# Sequence changes in a nanobody designed against an Aspergillus inhibitor I9 domain-containing protein

The target was the inhibitor I9 domain-containing protein from Aspergillus subgen. Circumdati.

Target sequence: MPVIVYVADREMFRDDDSIFHEILASHGIQKGDYEVELYATFPMLIFDELSDDVISELETIEVVQIERVD

Starting nanobody (VHH), numbered sequentially: QVQLVESGGGSVQAGGSLRLSCAASGQTSSISVMGWFRQAPGKEREGVAALFVRSGATYYADSVKGRFTVSLDNAKNTVYLQMNSLKPEDTALYYCAALSVSGGSSGTVVIQNYWGQGTQVTVSA

In silico complex, binder last:
């Protein structure tokens, strides 16, 4: 089931050393494992699937919002 | 198809308030995000406020935090922007936007962006 991850802070997405990318990397997720679309002023990442553990960690970041796509 | 109709723009003096409305119609069930953007002459369009329809989460540009409030009437599919303590630098054309996200065939994602025509907000000193 596809998962959409919104990052409402463009700099957090652009900074490869941000906590956002640290969480992805800790679960073996790298650039190329998802598609990126820009919604006006902030990035939207599109995953074919994303585990509940990763979702829970990403949701601890204030500027991150996550939705599952039916 | 989603149509967005904005209203509520106008002229006010600094310190005043305005409330913008944006009514969505059509196939609104897949709208994930509704929000407000603005563009002043000679500047890039910037996000002002966003509201995630399912969770109710809201996000604001730093320049408007504490002064602007975005809200949604789900029954009417209408998003509002309450703008208080307006400043001359808030002068801009304000756009309503909606992001529709749905599943396509074979597990693909279909993304559609919808924009209103814009409503002018002018704040005089």
């Amino acid at each position: 089931m596809p998962v959409i991850v919104y990052v409402a802070d463009r700099e957090m997405f652009r900074d490869d050393d941000s906590i956002f990318h640290e969480i992805l990397a800790s679960h073996g997720i790298q650039k190329g494992d998802y598609e990126v679309e820009l919604y006006a002023t902030f990035p939207m990442l599109i995953f074919d699937e994303l585990s509940d553990d990763v979702i829970s960690e990403l949701e601890t970041i204030e500027v991150v919002q996550i939705e599952r796509v039916d | 198809q989603v149509q967005l109709v904005e209203s509520g723009g106008g002229s006010v003096q600094a310190g005043g308030s305005l409330r913008l409305s944006c009514a969505a119609s059509g196939q609104t069930s897949s709208i994930s995000v509704m929000g407000w953007f603005r563009q002043a002459p000679g500047k890039e369009r910037e996000g002002v406020a966003a509201l995630f329809v399912r969770s109710g989460a809201t996000y604001y540009a730093d320049s408007v935090k504490g002064r602007f409030t975005v809200s949604l009437d789900n029954a009417k599919n209408t998003v509002y922007l309450q703008m208080n303590s307006l400043k001359p630098e808030d002068t801009a054309l304000y756009y309503c936007a909606a992001l529709s996200v749905s599943g396509g065939s074979s597990g693909t994602v279909v993304i559609q962006n919808y924009w209103g025509q814009g409503t002018q907000v002018t704040v005089s000193a």

All structures and binding effects described here were computed, and none was measured.

## L99V/V101F

Mutant L99V/V101F showed diminished predicted binding relative to the starting design, which remained the current lead. In that design's CDR3, L99 lay against target Y6, Y39 and M44, and V101 against target I4. The candidate could not be placed reliably on the target, so its contacts offered no explanation. Shortening one hydrophobic side chain while enlarging another may have spoiled the fit.

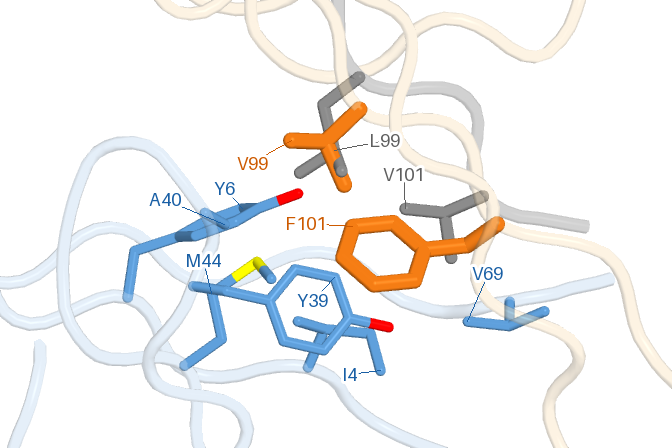
L99V/V101F near target I4, Y6, Y39 and M44, with old side chains in gray, new ones in orange and target residues in blue. In every panel, a dashed line is a polar contact in that particular model; the text counts only contacts that most of the models share.

## F52Y/G103L

With F52Y/G103L included, the binder was predicted to outbind the current lead by a wide margin, and both changes were carried forward. In CDR2, Y52 kept the phenylalanine's contacts with target Y6 and Q65 but left F42. In CDR3, G103 had only grazed target V69 and D70, whereas L103 rested against both and reached P2, plausibly burying more nonpolar surface.

The binder also moved on the target. Its V33 and framework F37 gained contact with target F42, and its S32 formed a hydrogen bond to target Y6, while its Y59 lost one to the backbone of target E62. Neither change was tested alone, so the gain belonged to the pair.

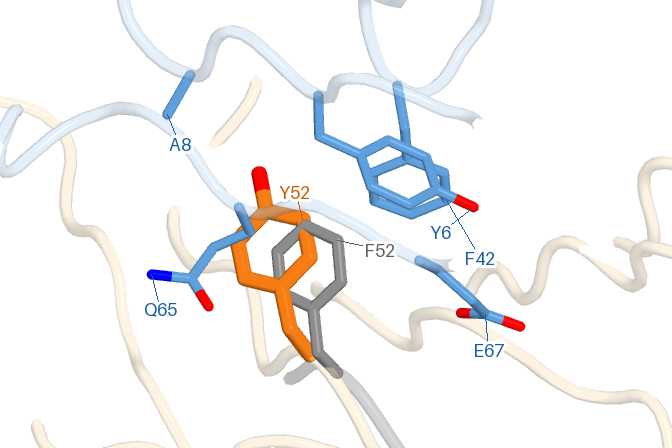
F52Y with target Y6, A8, F42, Q65 and E67.

## I111Y

When the binder took on I111Y, its predicted engagement with the target was preserved, and the current lead was retained. Like the isoleucine, CDR3 Y111 covered target M44 and I46, and it added contact and a hydrogen bond with target E37. That bond brought no evident benefit, perhaps because an exposed carboxylate is already well satisfied by water.

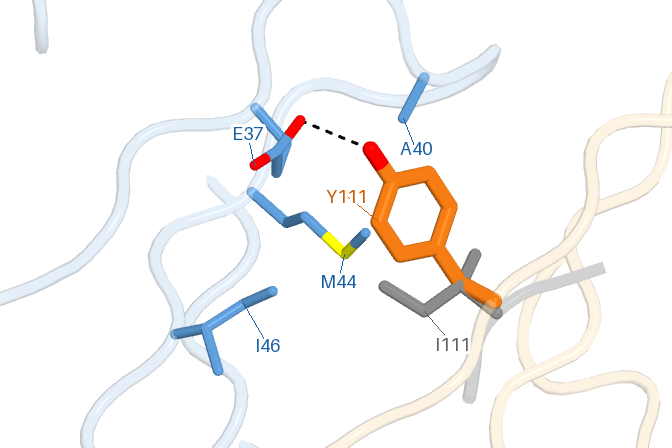
I111Y with target E37, A40, M44 and I46.

## L99F

With the binder carrying L99F, its predicted affinity fell sharply, and the change was discarded. In the current lead, L99 sat against target Y6 and F42, but F99 met target Y39 instead. Binder V33 and A97 lost F42, and binder S32 lost its hydrogen bond to Y6. The rigid ring apparently could not occupy the leucine's place between these target aromatics and disturbed the surrounding contacts.

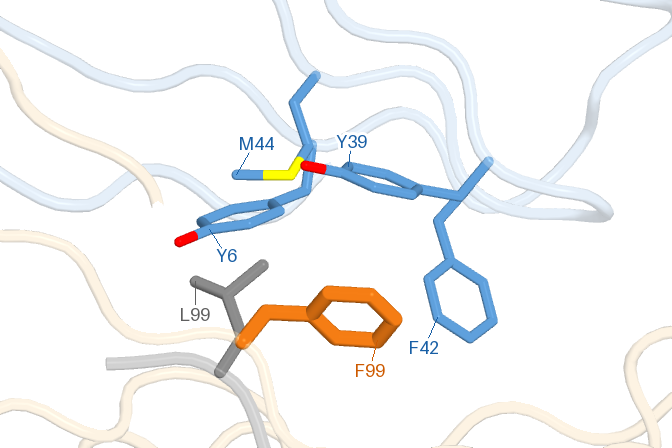
L99F with target Y6, Y39, F42 and M44.

## S32H/Y52V

In the presence of S32H/Y52V, modelled binding appeared greatly diminished, and the pair was set aside. In CDR1, H32 kept the serine's hydrogen bond to target E67, lost the one to Y6 and touched I4. V52 still met target Y6 but no longer reached Q65. The binder shifted, its A57 also leaving Q65 and its F37 trading target T41 and F42 for Y39. Valine may have been too short to replace the ring, although the histidine could also have contributed.

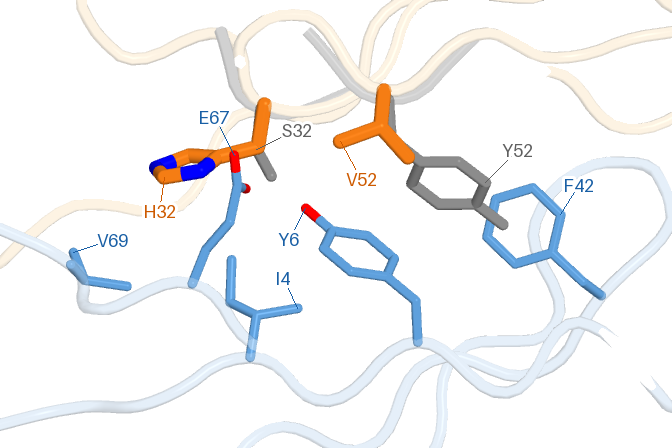
S32H/Y52V with target I4, Y6, F42, E67 and V69, the old binder laid onto the new pose.

## G107S

Swapped into the current lead, G107S did not appreciably alter predicted binding and was not adopted. Glycine and serine at this CDR3 position both only brushed target P2, consistent with a peripheral site that had room for a small polar group but little to offer it.

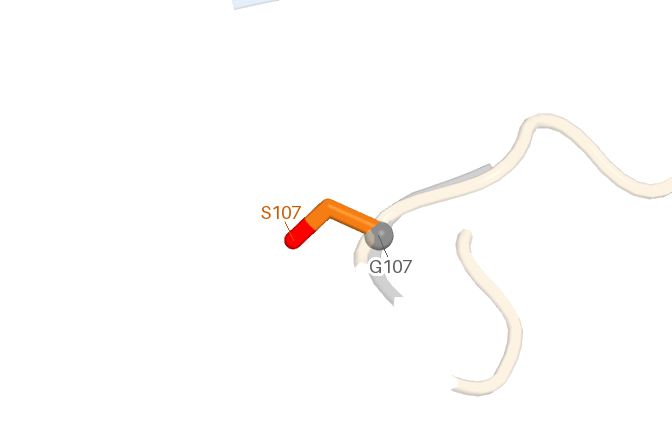
G107S, with no target residue close enough to be drawn.

## G35M/N113Q

Mutant G35M/N113Q had much weaker predicted binding than the current lead and was dropped. G35, in CDR1, had been in marginal contact with target F42, whereas M35 lay against target A40. In CDR3, the longer Q113 exchanged the asparagine's hydrogen bond to target T41 for contact with Y39. Binder V33, F37 and A97 all lost F42, suggesting that methionine took up space the target's ring needed, though the lost hydrogen bond may also have mattered.

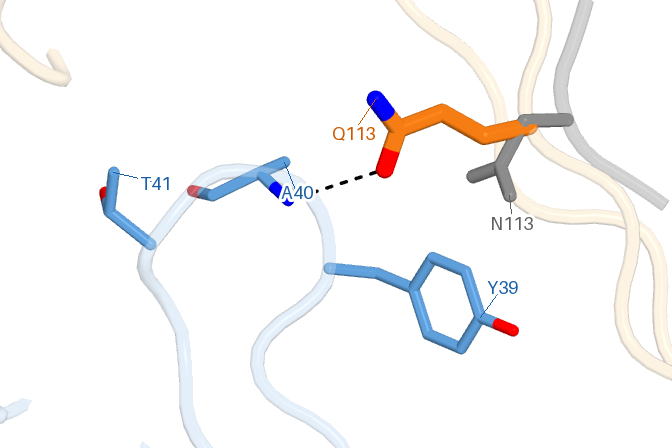
N113Q with target Y39, A40 and T41.

## G35S

With G35S included, the binder was predicted to underperform the current lead, which kept its glycine. S35 made no consistent contact with the target. Binder V33 and F37 again lost target F42, although binder Y59 picked it up, and binder S32 lost its bond to target Y6. Together with the methionine variant, this suggested that the absence of a side chain at position 35 helped F42 settle against the binder.

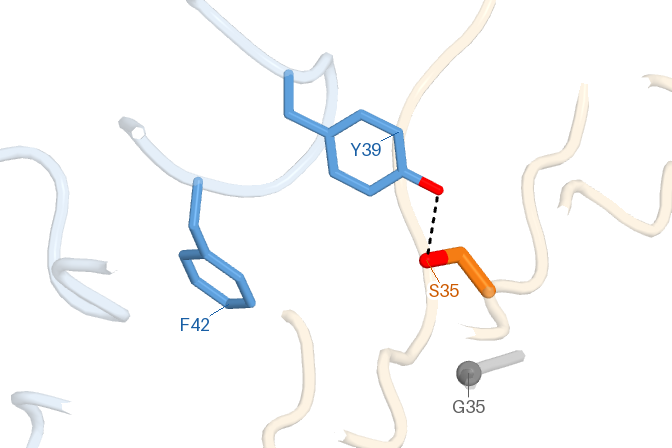
G35S with target Y39 and F42.

## Y52L/L103V

When the binder took on Y52L/L103V, its predicted engagement was severely impaired, and neither change was kept. L52 maintained contact with target Y6 and Q65 and added F42, while the shorter V103 kept target V69 and D70 but lost P2. The binder was displaced, and its F37, A97 and L99 all left F42. The new contact from L52 therefore did not appear to compensate for the losses, which could not be assigned to either change alone.

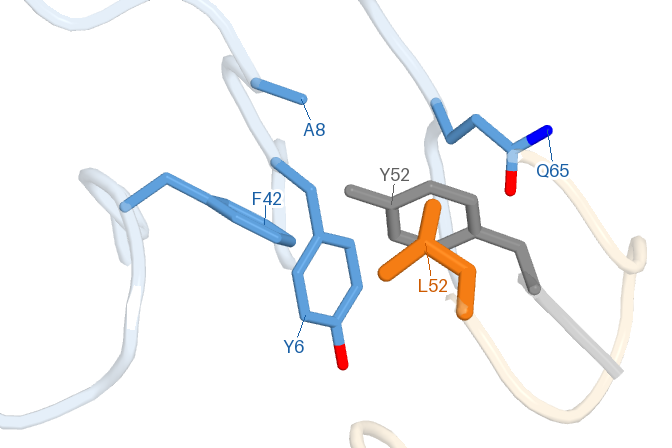
Y52L with target Y6, A8, F42 and Q65.

## Y52N/L99I

With the binder carrying Y52N/L99I, its computed affinity dropped steeply, leaving the current lead in place. N52 formed a hydrogen bond to target Q65 but gave up Y6, and I99 touched target M44 instead of Y6 and F42. Binder A57, A97 and N113 also lost interactions with target Q65, F42 and T41, respectively. Both changed positions had thus withdrawn from Y6, and a polar bond was probably poor compensation for uncovering that ring.

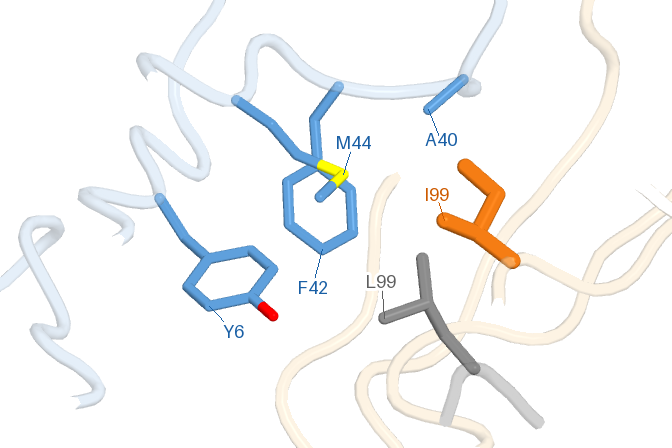
L99I with target Y6, A40, F42 and M44.

## S32R/Y59H

In the presence of S32R/Y59H, predicted binding appeared essentially unaffected, and the current lead stood. R32 replaced the serine's bonds with salt bridges to target E67 and D70 and a hydrogen bond to the R68 backbone. Binder R54 also paired with D70, which binder L103 left. In CDR2, H59 kept target A8 but lost the tyrosine's contact with V63. The charge pairs may have offset the lost packing, or may have been worth little on a solvent-exposed surface.

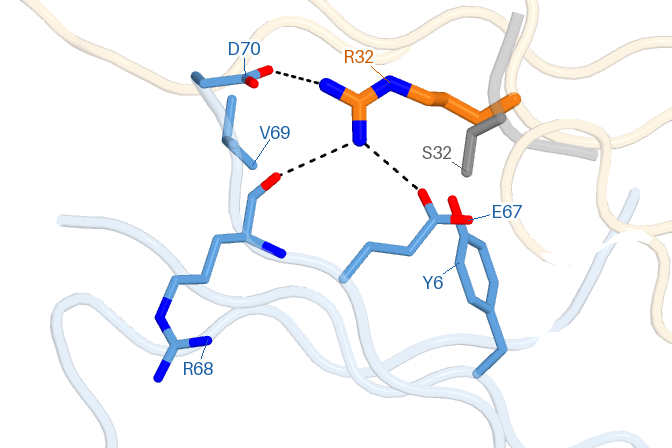
S32R with target Y6, E67, R68, V69 and D70.

## L99F/V109P

Swapped into the current lead, L99F/V109P strongly impaired predicted binding and was rejected. In CDR3, P109 preserved the valine's contacts with target P2 and I46. F99 again abandoned target Y6 and F42, this time for A40 and M44, and the hydrogen bonds from binder S32 to target Y6 and from binder N113 to target T41 disappeared. Because L99F had been strongly unfavorable alone, it could account for the result without any harm from the proline.

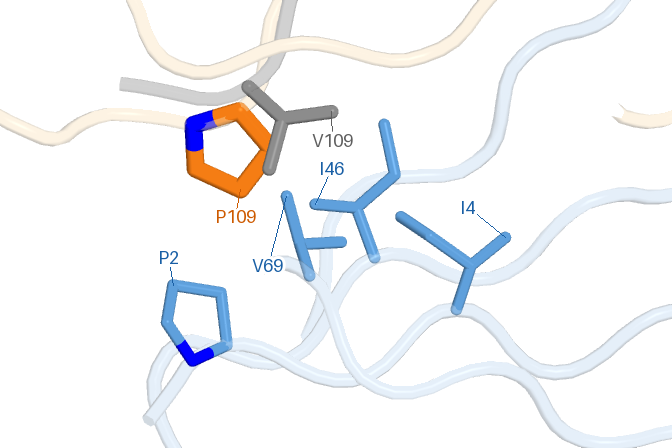
V109P with target P2, I4, I46 and V69.

## L99F/L103A

Mutant L99F/L103A showed greatly reduced predicted binding and was not taken further. F99 moved from target Y6 and F42 to Y39, as it had alone. A103 lost target P2 and only skimmed V69 and D70. The binder changed position, with its F37 leaving target F42 and its Y59 leaving target V63. Truncating L103 removed nonpolar contact, but its cost could not be separated from that of the phenylalanine.

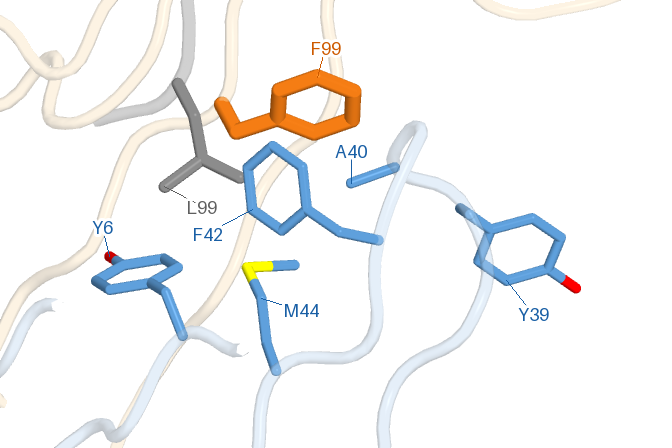
L99F with target Y6, Y39, A40, F42 and M44.

## V109A/I111Y

With V109A/I111Y included, the binder was predicted to outbind the current lead, and this candidate took its place. A109 kept target P2 but released I46. Y111 still covered target M44 and I46, and its hydrogen bond went to E35 rather than to E37 as in the single mutant. Binder N113 also added packing against target T41. Since I111Y alone had been neutral, the gain apparently required V109A, either by itself or because the smaller residue let the tyrosine settle differently.

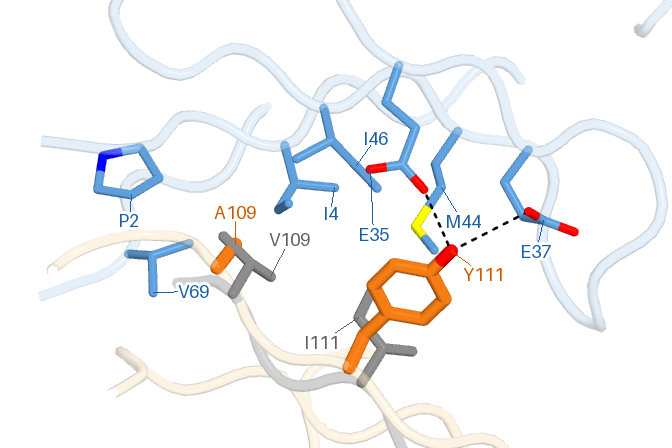
V109A/I111Y with target P2, I4, E35, E37, M44, I46 and V69.

## S32L/L103S

When the binder took on S32L/L103S, its predicted engagement was heavily impaired, and the pair was discarded. In the current lead, S32 was hydrogen-bonded to target Y6 and E67, and L103 lay against target P2 and V69. No dependable binding mode emerged for the candidate, so the cause remained uncertain. Serine would be expected to cover that proline and valine poorly, and leucine would place a bulky nonpolar group beside the glutamate.

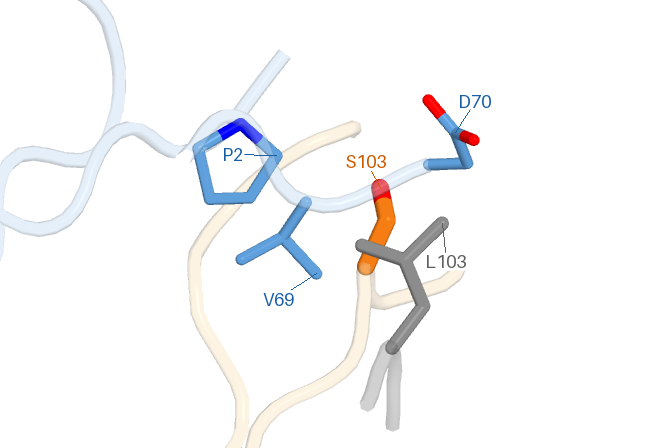
L103S with target P2, V69 and D70.

## G107S/Y111K

With the binder carrying G107S/Y111K, its predicted affinity fell markedly, and the current lead was unchanged. The modelled complex was too uncertain for contacts to be assigned. G107S had been neutral in an earlier background, making Y111K the likelier cause. Although lysine could in principle pair with target E35 or E37, its flexible, charged side chain would probably cover target M44 and I46 less well than isoleucine or tyrosine had.

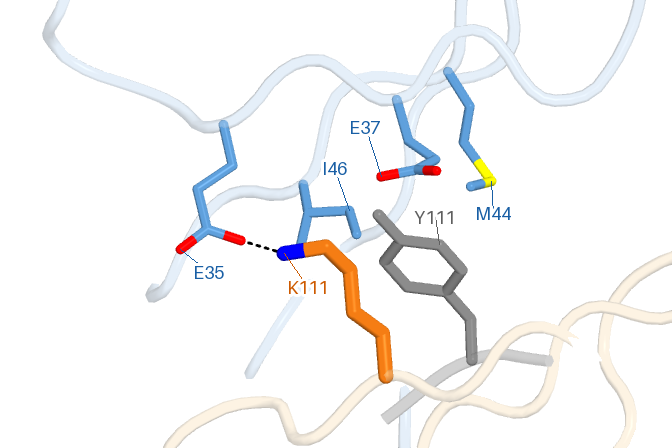
Y111K with target E35, E37, M44 and I46.

## S32A

In the presence of S32A, predicted binding appeared enhanced, and the candidate became the current lead. Removing the hydroxyl eliminated the hydrogen bonds to target Y6 and E67, leaving A32 in only light contact with them. Elsewhere, binder Y111 gained packing against target E35. These contacts did not readily explain the improvement, though the serine's bonds may not have repaid the cost of stripping water from its hydroxyl.

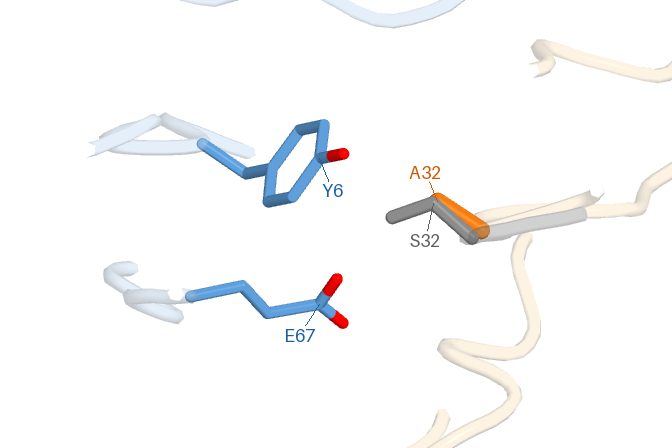
S32A with target Y6 and E67.

## A57T/Y59D

Swapped into the current lead, A57T/Y59D substantially weakened predicted binding and was not retained. In CDR2, A57 had rested against target Q65, and Y59 against target A8 and V63. The candidate adopted another binding orientation, with T57 on target F42 and D59 against target A40, T41 and F42. D59 formed hydrogen bonds to T41 and to the backbone of T41 and F42. A charged group was plausibly ill suited to the nonpolar A8/V63 patch, although the threonine was not tested separately.

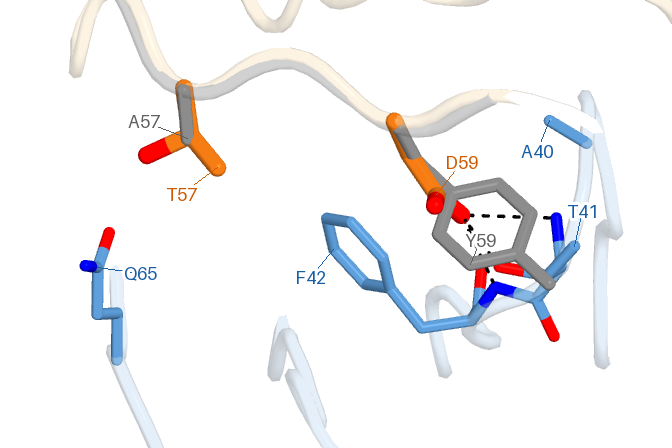
A57T/Y59D with target A40, T41, F42 and Q65, the old binder laid onto the new pose.

## V33M/Y52I

Mutant V33M/Y52I had far weaker predicted binding than the current lead and was dropped. In CDR1, M33 kept target Y6 but exchanged F42 for Y39 and M44. I52, like V52 earlier, touched target Y6 without reaching Q65. The binder again slid, its F37 losing target T41 and F42 and its A57 losing Q65. The resemblance to S32H/Y52V suggested that a β-branched residue at position 52 contributed, without excluding an effect of the methionine.

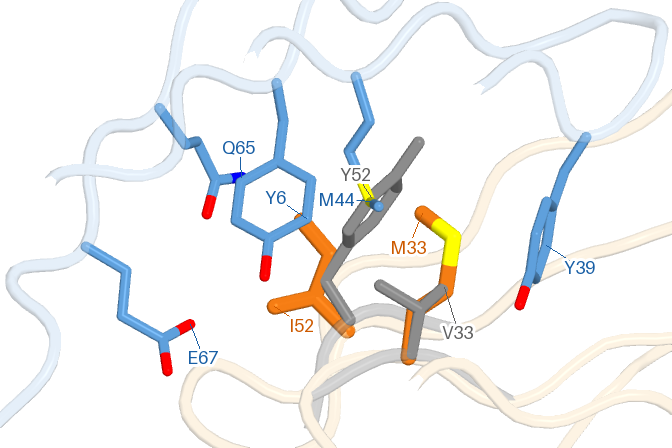
V33M/Y52I with target Y6, Y39, M44, Q65 and E67, the old binder laid onto the new pose.

## Final design and target preferences

The best design overall carried S32A/F52Y/G103L/V109A/I111Y. It was predicted to bind far better than the starting nanobody, and its interface was modelled with confidence.

Final sequence: QVQLVESGGGSVQAGGSLRLSCAASGQTSSIAVMGWFRQAPGKEREGVAALYVRSGATYYADSVKGRFTVSLDNAKNTVYLQMNSLKPEDTALYYCAALSVSLGSSGTAVYQNYWGQGTQVTVSA

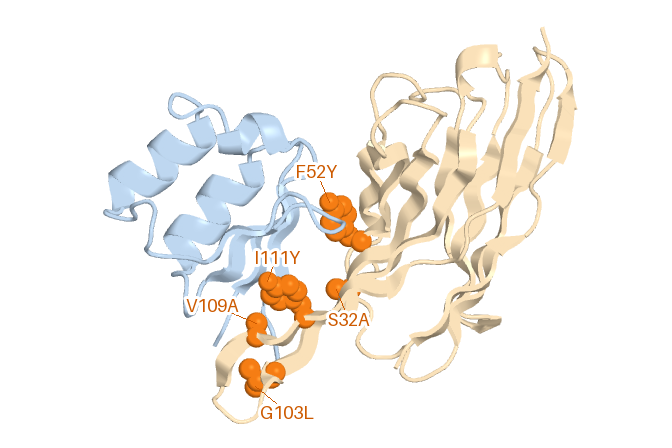
The final complex, with the target in pale blue, the binder in pale orange and the side chains that differ from the start as orange spheres.

The predictions favored a close hydrophobic fit around target Y6 and F42. Binder V33 and L99 contacted both rings, while F37, A50 and A97 surrounded F42. Leucine was preferred at position 99 and glycine at 35. Tyrosine at 52 spanned target Y6 and Q65, and every candidate with an aliphatic residue or asparagine there fared much worse, though each carried a second change.

Around this center, the favored designs covered nonpolar patches with matching side chains. Binder V101 met target I4 and V69, L103 met P2 and V69, and Y59 met A8 and V63. Tyrosine at 111, paired with alanine at 109, covered target M44 and I46 while bonding to E35. Alanine was favored over serine at 32. Other polar links joined binder N113 to target T41, S55 to Q65, and R54 to D70 and the R68 backbone, but none was tested in isolation.

The predictions argued against phenylalanine at binder position 99 and against adding a side chain at 35. Less directly, they disfavored shortening L103, lysine at 111 and aspartate at 59. Extra hydrogen bonds or salt bridges did not by themselves signal better predicted binding, whereas losing the binder's contacts around target F42 repeatedly accompanied a decline.